Client: What is the target, and where does the binder sit on it?

Consultant: It is a JAB domain-containing protein from Eubacteriales, possibly just one domain of it. The site spans helix, strand and loop residues, mixing nonpolar side chains with charged ones.

Client: Here is the target sequence: MSIIIKNKKTMIKIKDEVLNLISNYKQSKKEDYESGGILIGYETIDGNIIIEFATQPFPNDIRKKNSFERIDSKHNEFLDKLWKENGEIYMYVGEWHTHPEDYPKYSLKDKRNWKNISCNMSPYKEKYIHIIVGNKGIGIWIYETMSKRIYKIY

And here is the starting design, an 88-residue minibinder: DEARIQDVFNKMRELAEEEVRELVAEDLSDEEKIDKIRKALRLVAQRGAYYAQRMYGLDFAPRNAGRIQELARELADKYVELFKASRQ

The predicted pose of the binder on its target:
């Protein structure tokens, strides 16, 4: 089972395994630390985005109640392995992290981070997917690299 | 570094040939095929840049972004022209 989101000319499919993984990190208690990881998948020729894997926090990541810094090399190592083993189609397609609120909104800090990721990862991708996991729902946004616009799709 | 970018270009040419071969074989109108050829070559540029990043580092792909995009556009134009010619 997967989430399928249609927005204008873009369809985004998120596999259940991804949704289950990231949902396990809900900040259900106020003292819980933020979690996060990368989203891994591919783009079809019609511009649809398929998200098939996500990473989770690794030991070297920096986790606080109100921030998550993804610095552990294992995120990229996992992506590299998937890429090498599967015909070089899997790529970084976005990131996810948690917020302690029920229905999350992105912060100014999130917006800056999404811009920085866009500048540093690949100038050739037109879109990056961002998921914020709240306690009762998730929010999903697209960051458009050329226009630098952010719009909510879920 | 010229050998590395040529490796990227060779990878892009291989991907382009395979993608176009599959599209031409589909049961689609000529107009749909032309549109999909152009979309497919945009995807080839993305995969080429990602290949460059993974093989040669985060800095390599941005330094060569212009050349990668130029090749993708040239391949798209080439395959569209070849497809149109095959219709005669």

How do they meet?

Consultant: Mostly through the binder's second helix, which lies against target Ile45, Trp83, Met91 and Tyr124 and forms salt bridges with target Asp46 and Asp80. All structures and binding changes here are computed predictions, not laboratory measurements. Each trial makes one replacement in the best design so far, called the reference.

Client: Tell me if Ala65Val compromises binding.

Consultant: No, predicted binding is intact. In the third helix, alanine rests against target Tyr124 and makes a backbone hydrogen bond to it. Valine has no lasting target contact, but binder Ala49 and Tyr50 now reach target Pro123, which may compensate. With no gain, the reference stays.

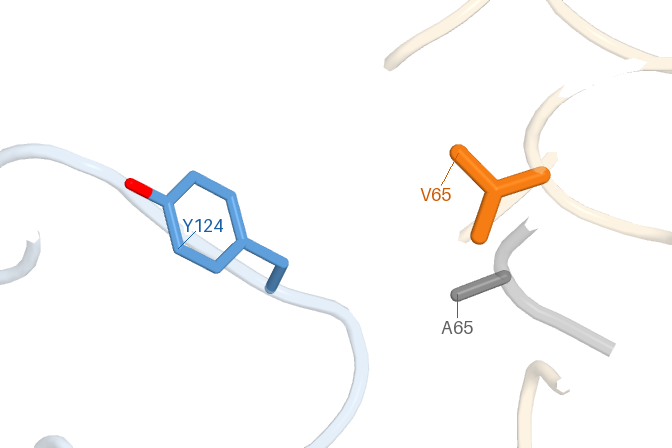
Ala65Val beside target Tyr124, with the old side chain gray, the new one orange and the target's residues blue. Only one of the repeated predictions is pictured each time, with dashes for its possible hydrogen bonds; a bond that most other predictions lack is treated as absent in the text.

Client: Would the Arg47Tyr variant bind the target better or worse than the reference?

Consultant: Worse, by prediction. This second-helix arginine lies against Ile89 in a target loop. With tyrosine, the binder cannot be placed reliably, so it is only an inference that a rigid ring suits the spot less than a flexible, charged chain.

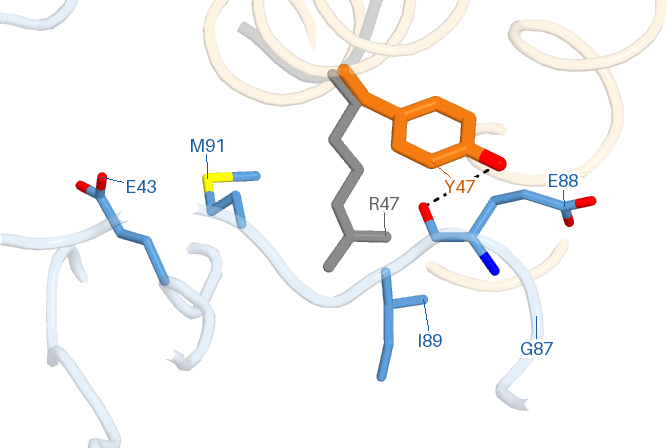
Arg47Tyr with target Glu43, Gly87, Glu88, Ile89 and Met91.

Client: Is the Asn64Leu variant worse at binding than the reference?

Consultant: No, they're predicted to be comparable. Either side chain only grazes target Tyr124 from the third helix, so extra hydrophobic surface probably has little to engage. Asparagine stays.

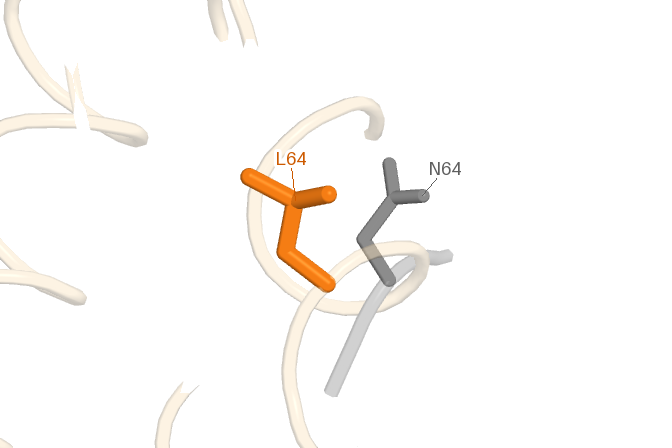
Asn64Leu, with no target residue near enough to be drawn.

Client: Tell me if Arg42His compromises binding.

Consultant: Yes, predicted binding is compromised. This second-helix arginine only brushes target Glu126, and the variant's placement is uncertain, so the contacts don't explain the loss. Positive charge may be useful near the target's acidic residues.

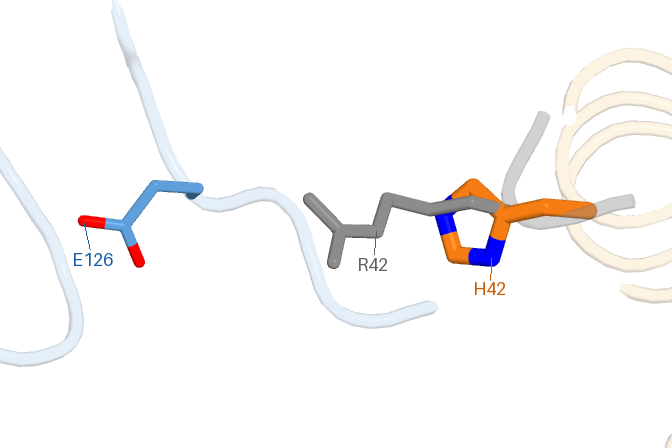
Arg42His near target Glu126.

Client: Would Arg54Leu bind better or worse than the reference?

Consultant: It is expected to bind worse. Late in the second helix, arginine hydrogen-bonds to target Asn76, pairs with target Asp80 and leans on target Trp83. Leucine cannot make those polar bonds, though without a dependable model of the variant, the cause remains open.

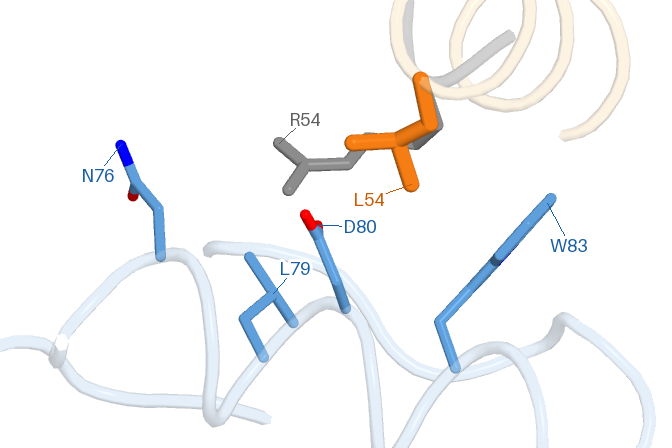
Arg54Leu with target Asn76, Leu79, Asp80 and Trp83.

Client: Is Tyr50Lys worse at binding than the reference?

Consultant: Yes, far worse in the prediction. The tyrosine projects from the second helix onto target Trp83 and Met91, while the lysine variant has no trustworthy bound arrangement. Trading a broad ring for a charged chain probably removes central nonpolar packing.

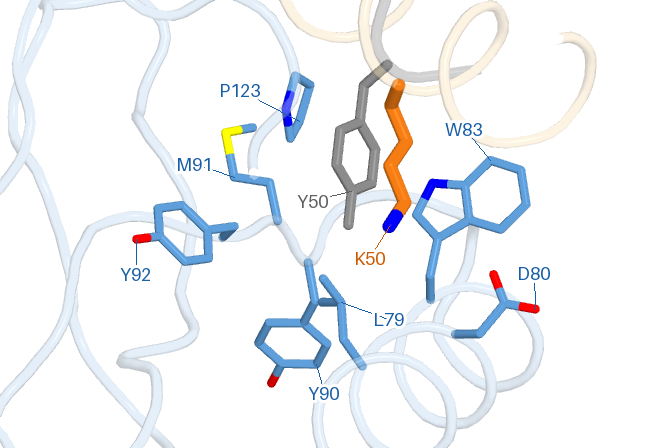
Tyr50Lys among target residues including Trp83, Met91 and Tyr92.

Client: Tell me if Arg54Ser compromises binding.

Consultant: Yes, computed binding weakens. The new contacts are uncertain, but serine is probably too short to reach target Asp80 and Trp83 as arginine does. The starting design is still the reference.

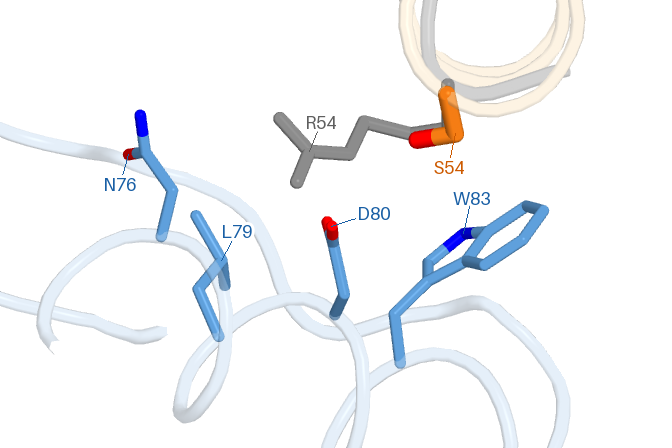
Arg54Ser with target Asn76, Leu79, Asp80 and Trp83.

Client: Would Pro62Met bind better or worse?

Consultant: Better than the reference, as modelled. Proline in the third helix hardly reaches Pro123 in a target loop, whereas methionine settles against it. The longer nonpolar chain seems to close a gap. Pro62Met is carried forward.

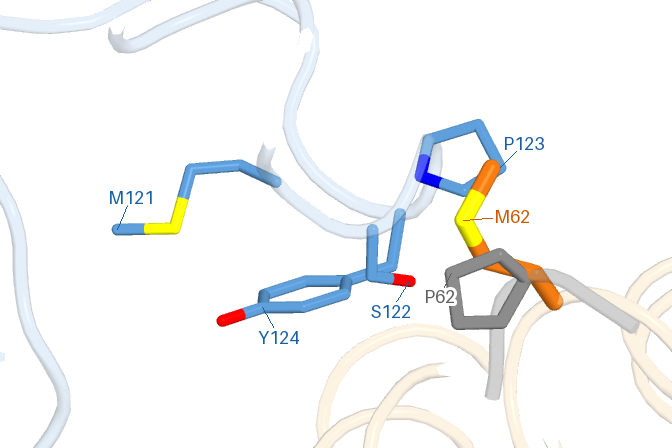
Pro62Met beside target Met121, Ser122, Pro123 and Tyr124.

Client: Is Arg54Met worse at binding than this reference?

Consultant: No, it's predicted to be better, and it is kept. Methionine gives up the hydrogen bond to target Asn76 and the salt bridge to target Asp80, yet still lies along target Asp80 and Trp83. Those polar bonds are therefore dispensable. Since leucine and serine both did worse than arginine, albeit in the earlier reference, the likely need is a long, unbranched chain, which hydrophobicity alone doesn't supply.

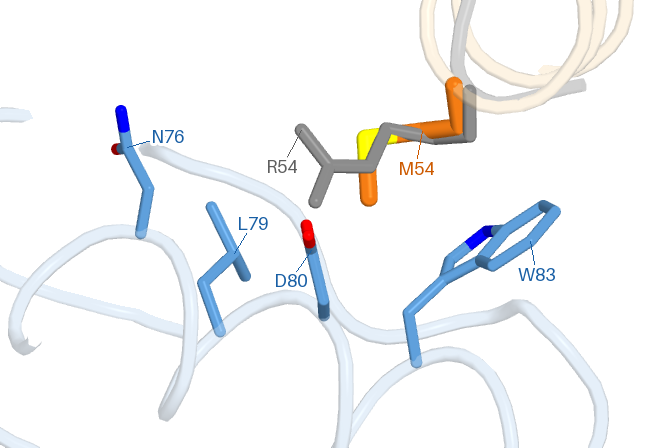
Arg54Met with target Asn76, Leu79, Asp80 and Trp83.

Client: Tell me if Gln46Leu compromises binding.

Consultant: It doesn't; it strengthens predicted binding. Glutamine, in the second helix, hydrogen-bonds to target Glu43 and touches target Tyr124. Leucine loses the bond but nestles among target Glu43, Met91, Tyr124 and Lys125. Even charged residues have nonpolar stems, so this pocket plausibly suits a hydrocarbon. Elsewhere, binder Lys39 gains a salt bridge to target Asp46, while binder Ala40 leaves target Ile45. Leucine joins the reference.

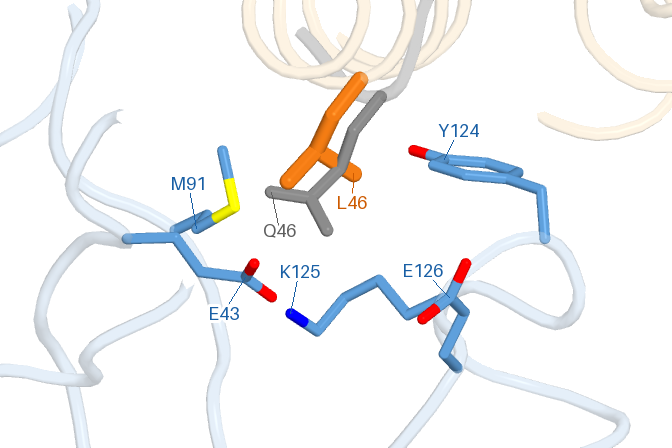
Gln46Leu with target Glu43, Met91, Tyr124, Lys125 and Glu126.

Client: Would Leu46Ala bind better or worse than the reference?

Consultant: Worse, according to the prediction. Alanine only skims target Met91 and Tyr124, probably leaving leucine's space unfilled. Binder Lys39 also loses its salt bridge, and binder Arg47 loses a hydrogen bond to the backbone of target Gly87.

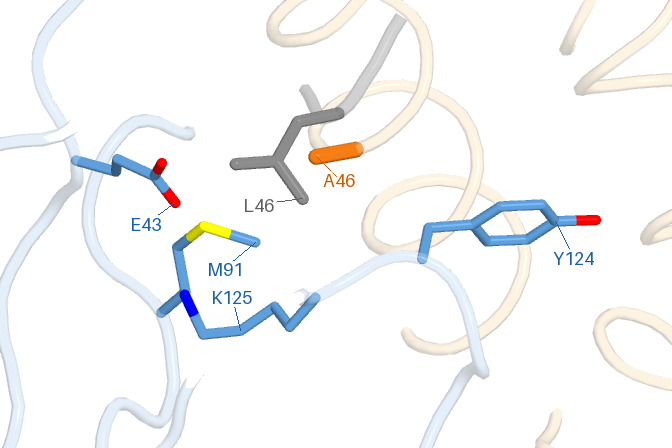
Leu46Ala with target Glu43, Met91, Tyr124 and Lys125.

Client: Is Leu46Phe worse at binding than the reference?

Consultant: Yes, computed binding is far worse. The ring keeps target Met91, Tyr124 and Lys125 but loses target Glu43. The same bonds from binder Lys39 and Arg47 disappear, although binder Gln53 gains one to the backbone of target Ser122. Phenylalanine may be too bulky or too flat for the helix to seat as before. Leucine stays.

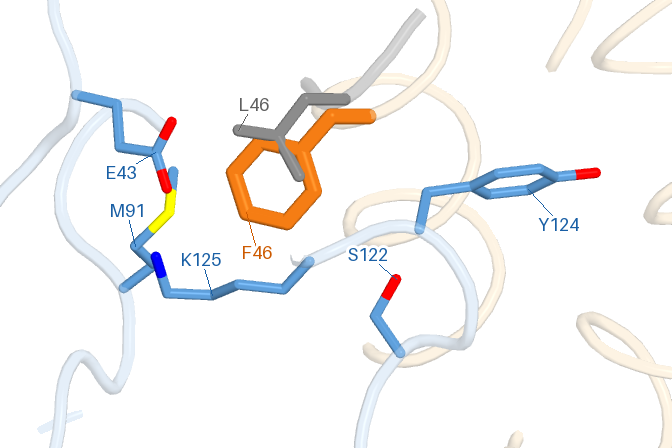
Leu46Phe with target Glu43, Met91, Ser122, Tyr124 and Lys125.

Client: Tell me if Met55His compromises binding.

Consultant: Yes, modelled binding suffers. Both side chains reach target Trp83 from the second helix, and histidine adds a hydrogen bond to target Glu88, so the contacts alone don't account for it. Perhaps the bond fails to repay the cost of taking a polar ring out of water.

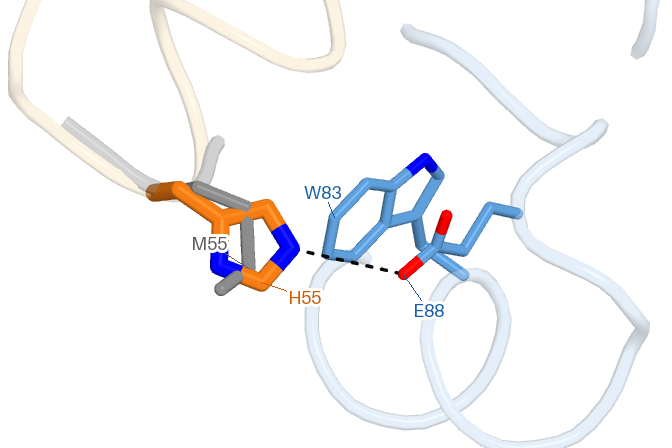
Met55His beside target Trp83 and Glu88.

Client: Would Tyr50Asp bind better or worse?

Consultant: The prediction is worse than the reference. Here tyrosine covers target Trp83 and Met91 and hydrogen-bonds to the backbone of target Tyr92. Aspartate still touches the methionine, but swaps packing against the tryptophan for a hydrogen bond and loses the backbone bond. As with lysine, a charged group seems a poor substitute for the ring.

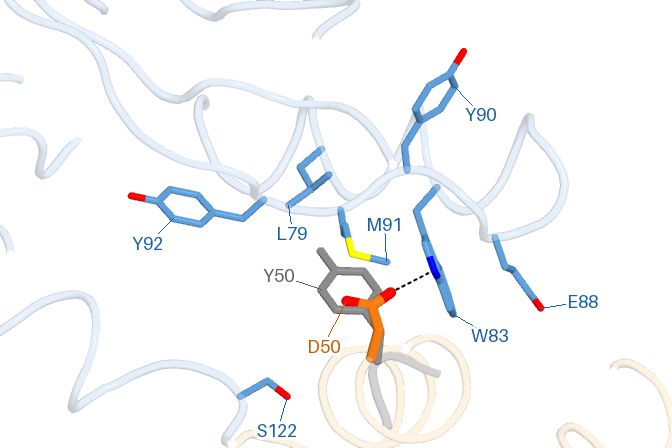
Tyr50Asp among target residues including Trp83, Met91 and Tyr92.

Client: Is Ala49Met worse at binding than the reference?

Consultant: No, they're comparable as modelled. Both meet target Tyr124 from the second helix. Binder Leu23 and Ala40 gain contact with target Ile45, while binder Leu43 loses target Glu43. The rearrangement brings no clear benefit, so alanine stays.

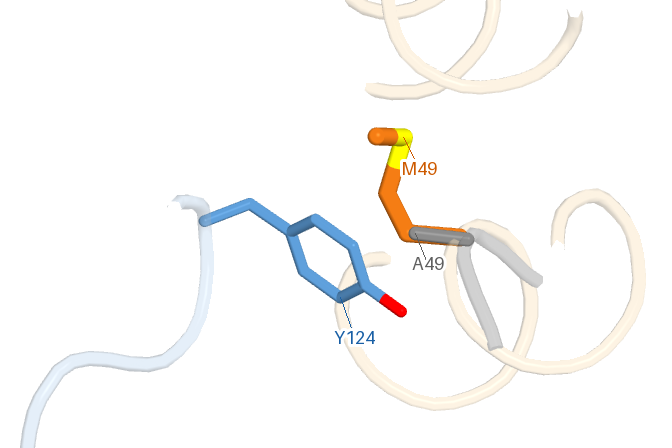
Ala49Met beside target Tyr124.

Client: Tell me if Leu43Ile compromises binding.

Consultant: No, binding is expected to hold at about the same level. This second-helix leucine rests on target Glu43 and Ile45, and isoleucine keeps both while adding target Thr44. Either branching pattern appears to fit, and the reference keeps leucine.

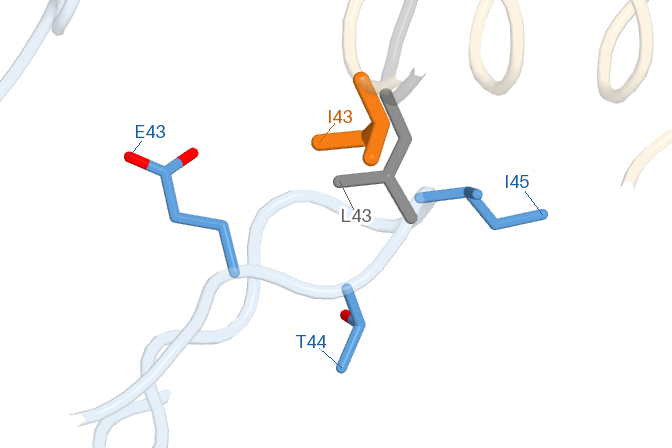
Leu43Ile with target Glu43, Thr44 and Ile45.

Client: Would Glu19Leu bind better or worse than the reference?

Consultant: Better, by prediction, so it is carried forward. This first-helix position has only glancing contact with target Ile45 before and after. However, binder Leu23, Lys39 and Ala40 now close around that isoleucine. The effect may be indirect, with leucine helping the binder's helices pack or removing a negative charge near an acidic part of the target.

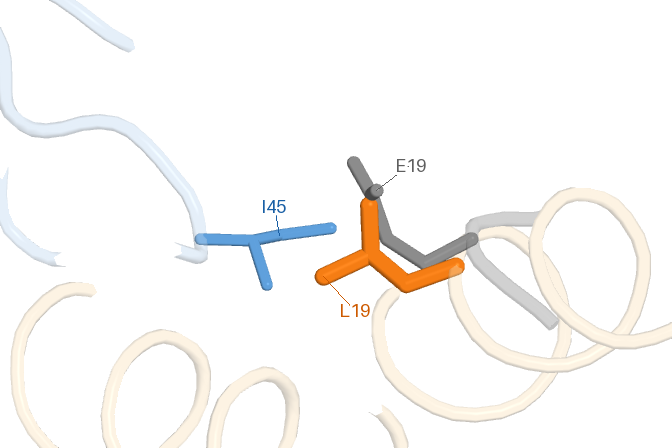
Glu19Leu near target Ile45.

Client: Which design ranks best overall?

Consultant: The one combining Glu19Leu, Gln46Leu, Arg54Met and Pro62Met. It is predicted to bind far better than the start, and its interface is modelled with confidence.

Its sequence is: DEARIQDVFNKMRELAEELVRELVAEDLSDEEKIDKIRKALRLVALRGAYYAQMMYGLDFAMRNAGRIQELARELADKYVELFKASRQ

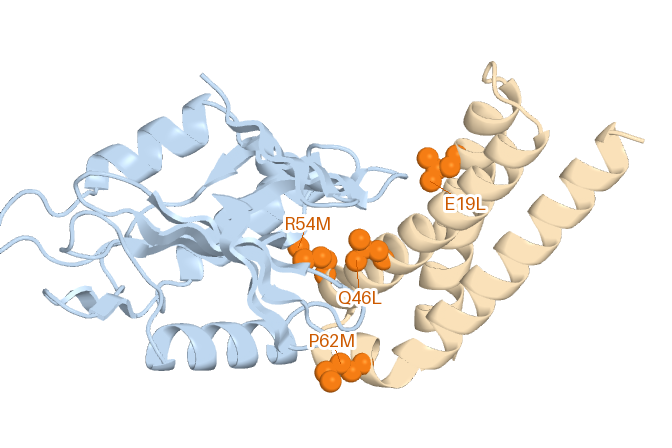
The whole final complex, with the target pale blue, the binder pale orange and the side chains that differ from the start as orange spheres.

Client: What does this target want from a binder?

Consultant: The predictions favor a helix with well-fitted nonpolar side chains at the center of the site. Binder Tyr50 supplies a ring against target Trp83 and Met91, while binder Tyr51, Met54 and Met55 also surround that tryptophan. Position 54 does best with a long, unbranched chain, and position 46 with a medium-sized leucine beside target Met91 and Tyr124.

Toward the edges, they favor binder Met62 reaching target Pro123, and binder Leu19 near the cluster around target Ile45. Binder positions 43, 49, 64 and 65 tolerate the replacements tried, without gaining from them.

Charged residues border this core. Binder Lys11 pairs with target Glu88, and binder Lys36 and Lys39 with target Asp46, though no trial tests those lysines. In the final model, binder Arg42 pairs with target Glu43 and binder Arg47 bonds to the backbone of target Gly87, and both arginines outrank their replacements.

The predictions argue against a charged residue at binder position 50, alanine or phenylalanine at 46, leucine or serine at 54, histidine at 42 or 55, and tyrosine at 47. In the core, they tend to favor a side chain that fits over one that adds a hydrogen bond.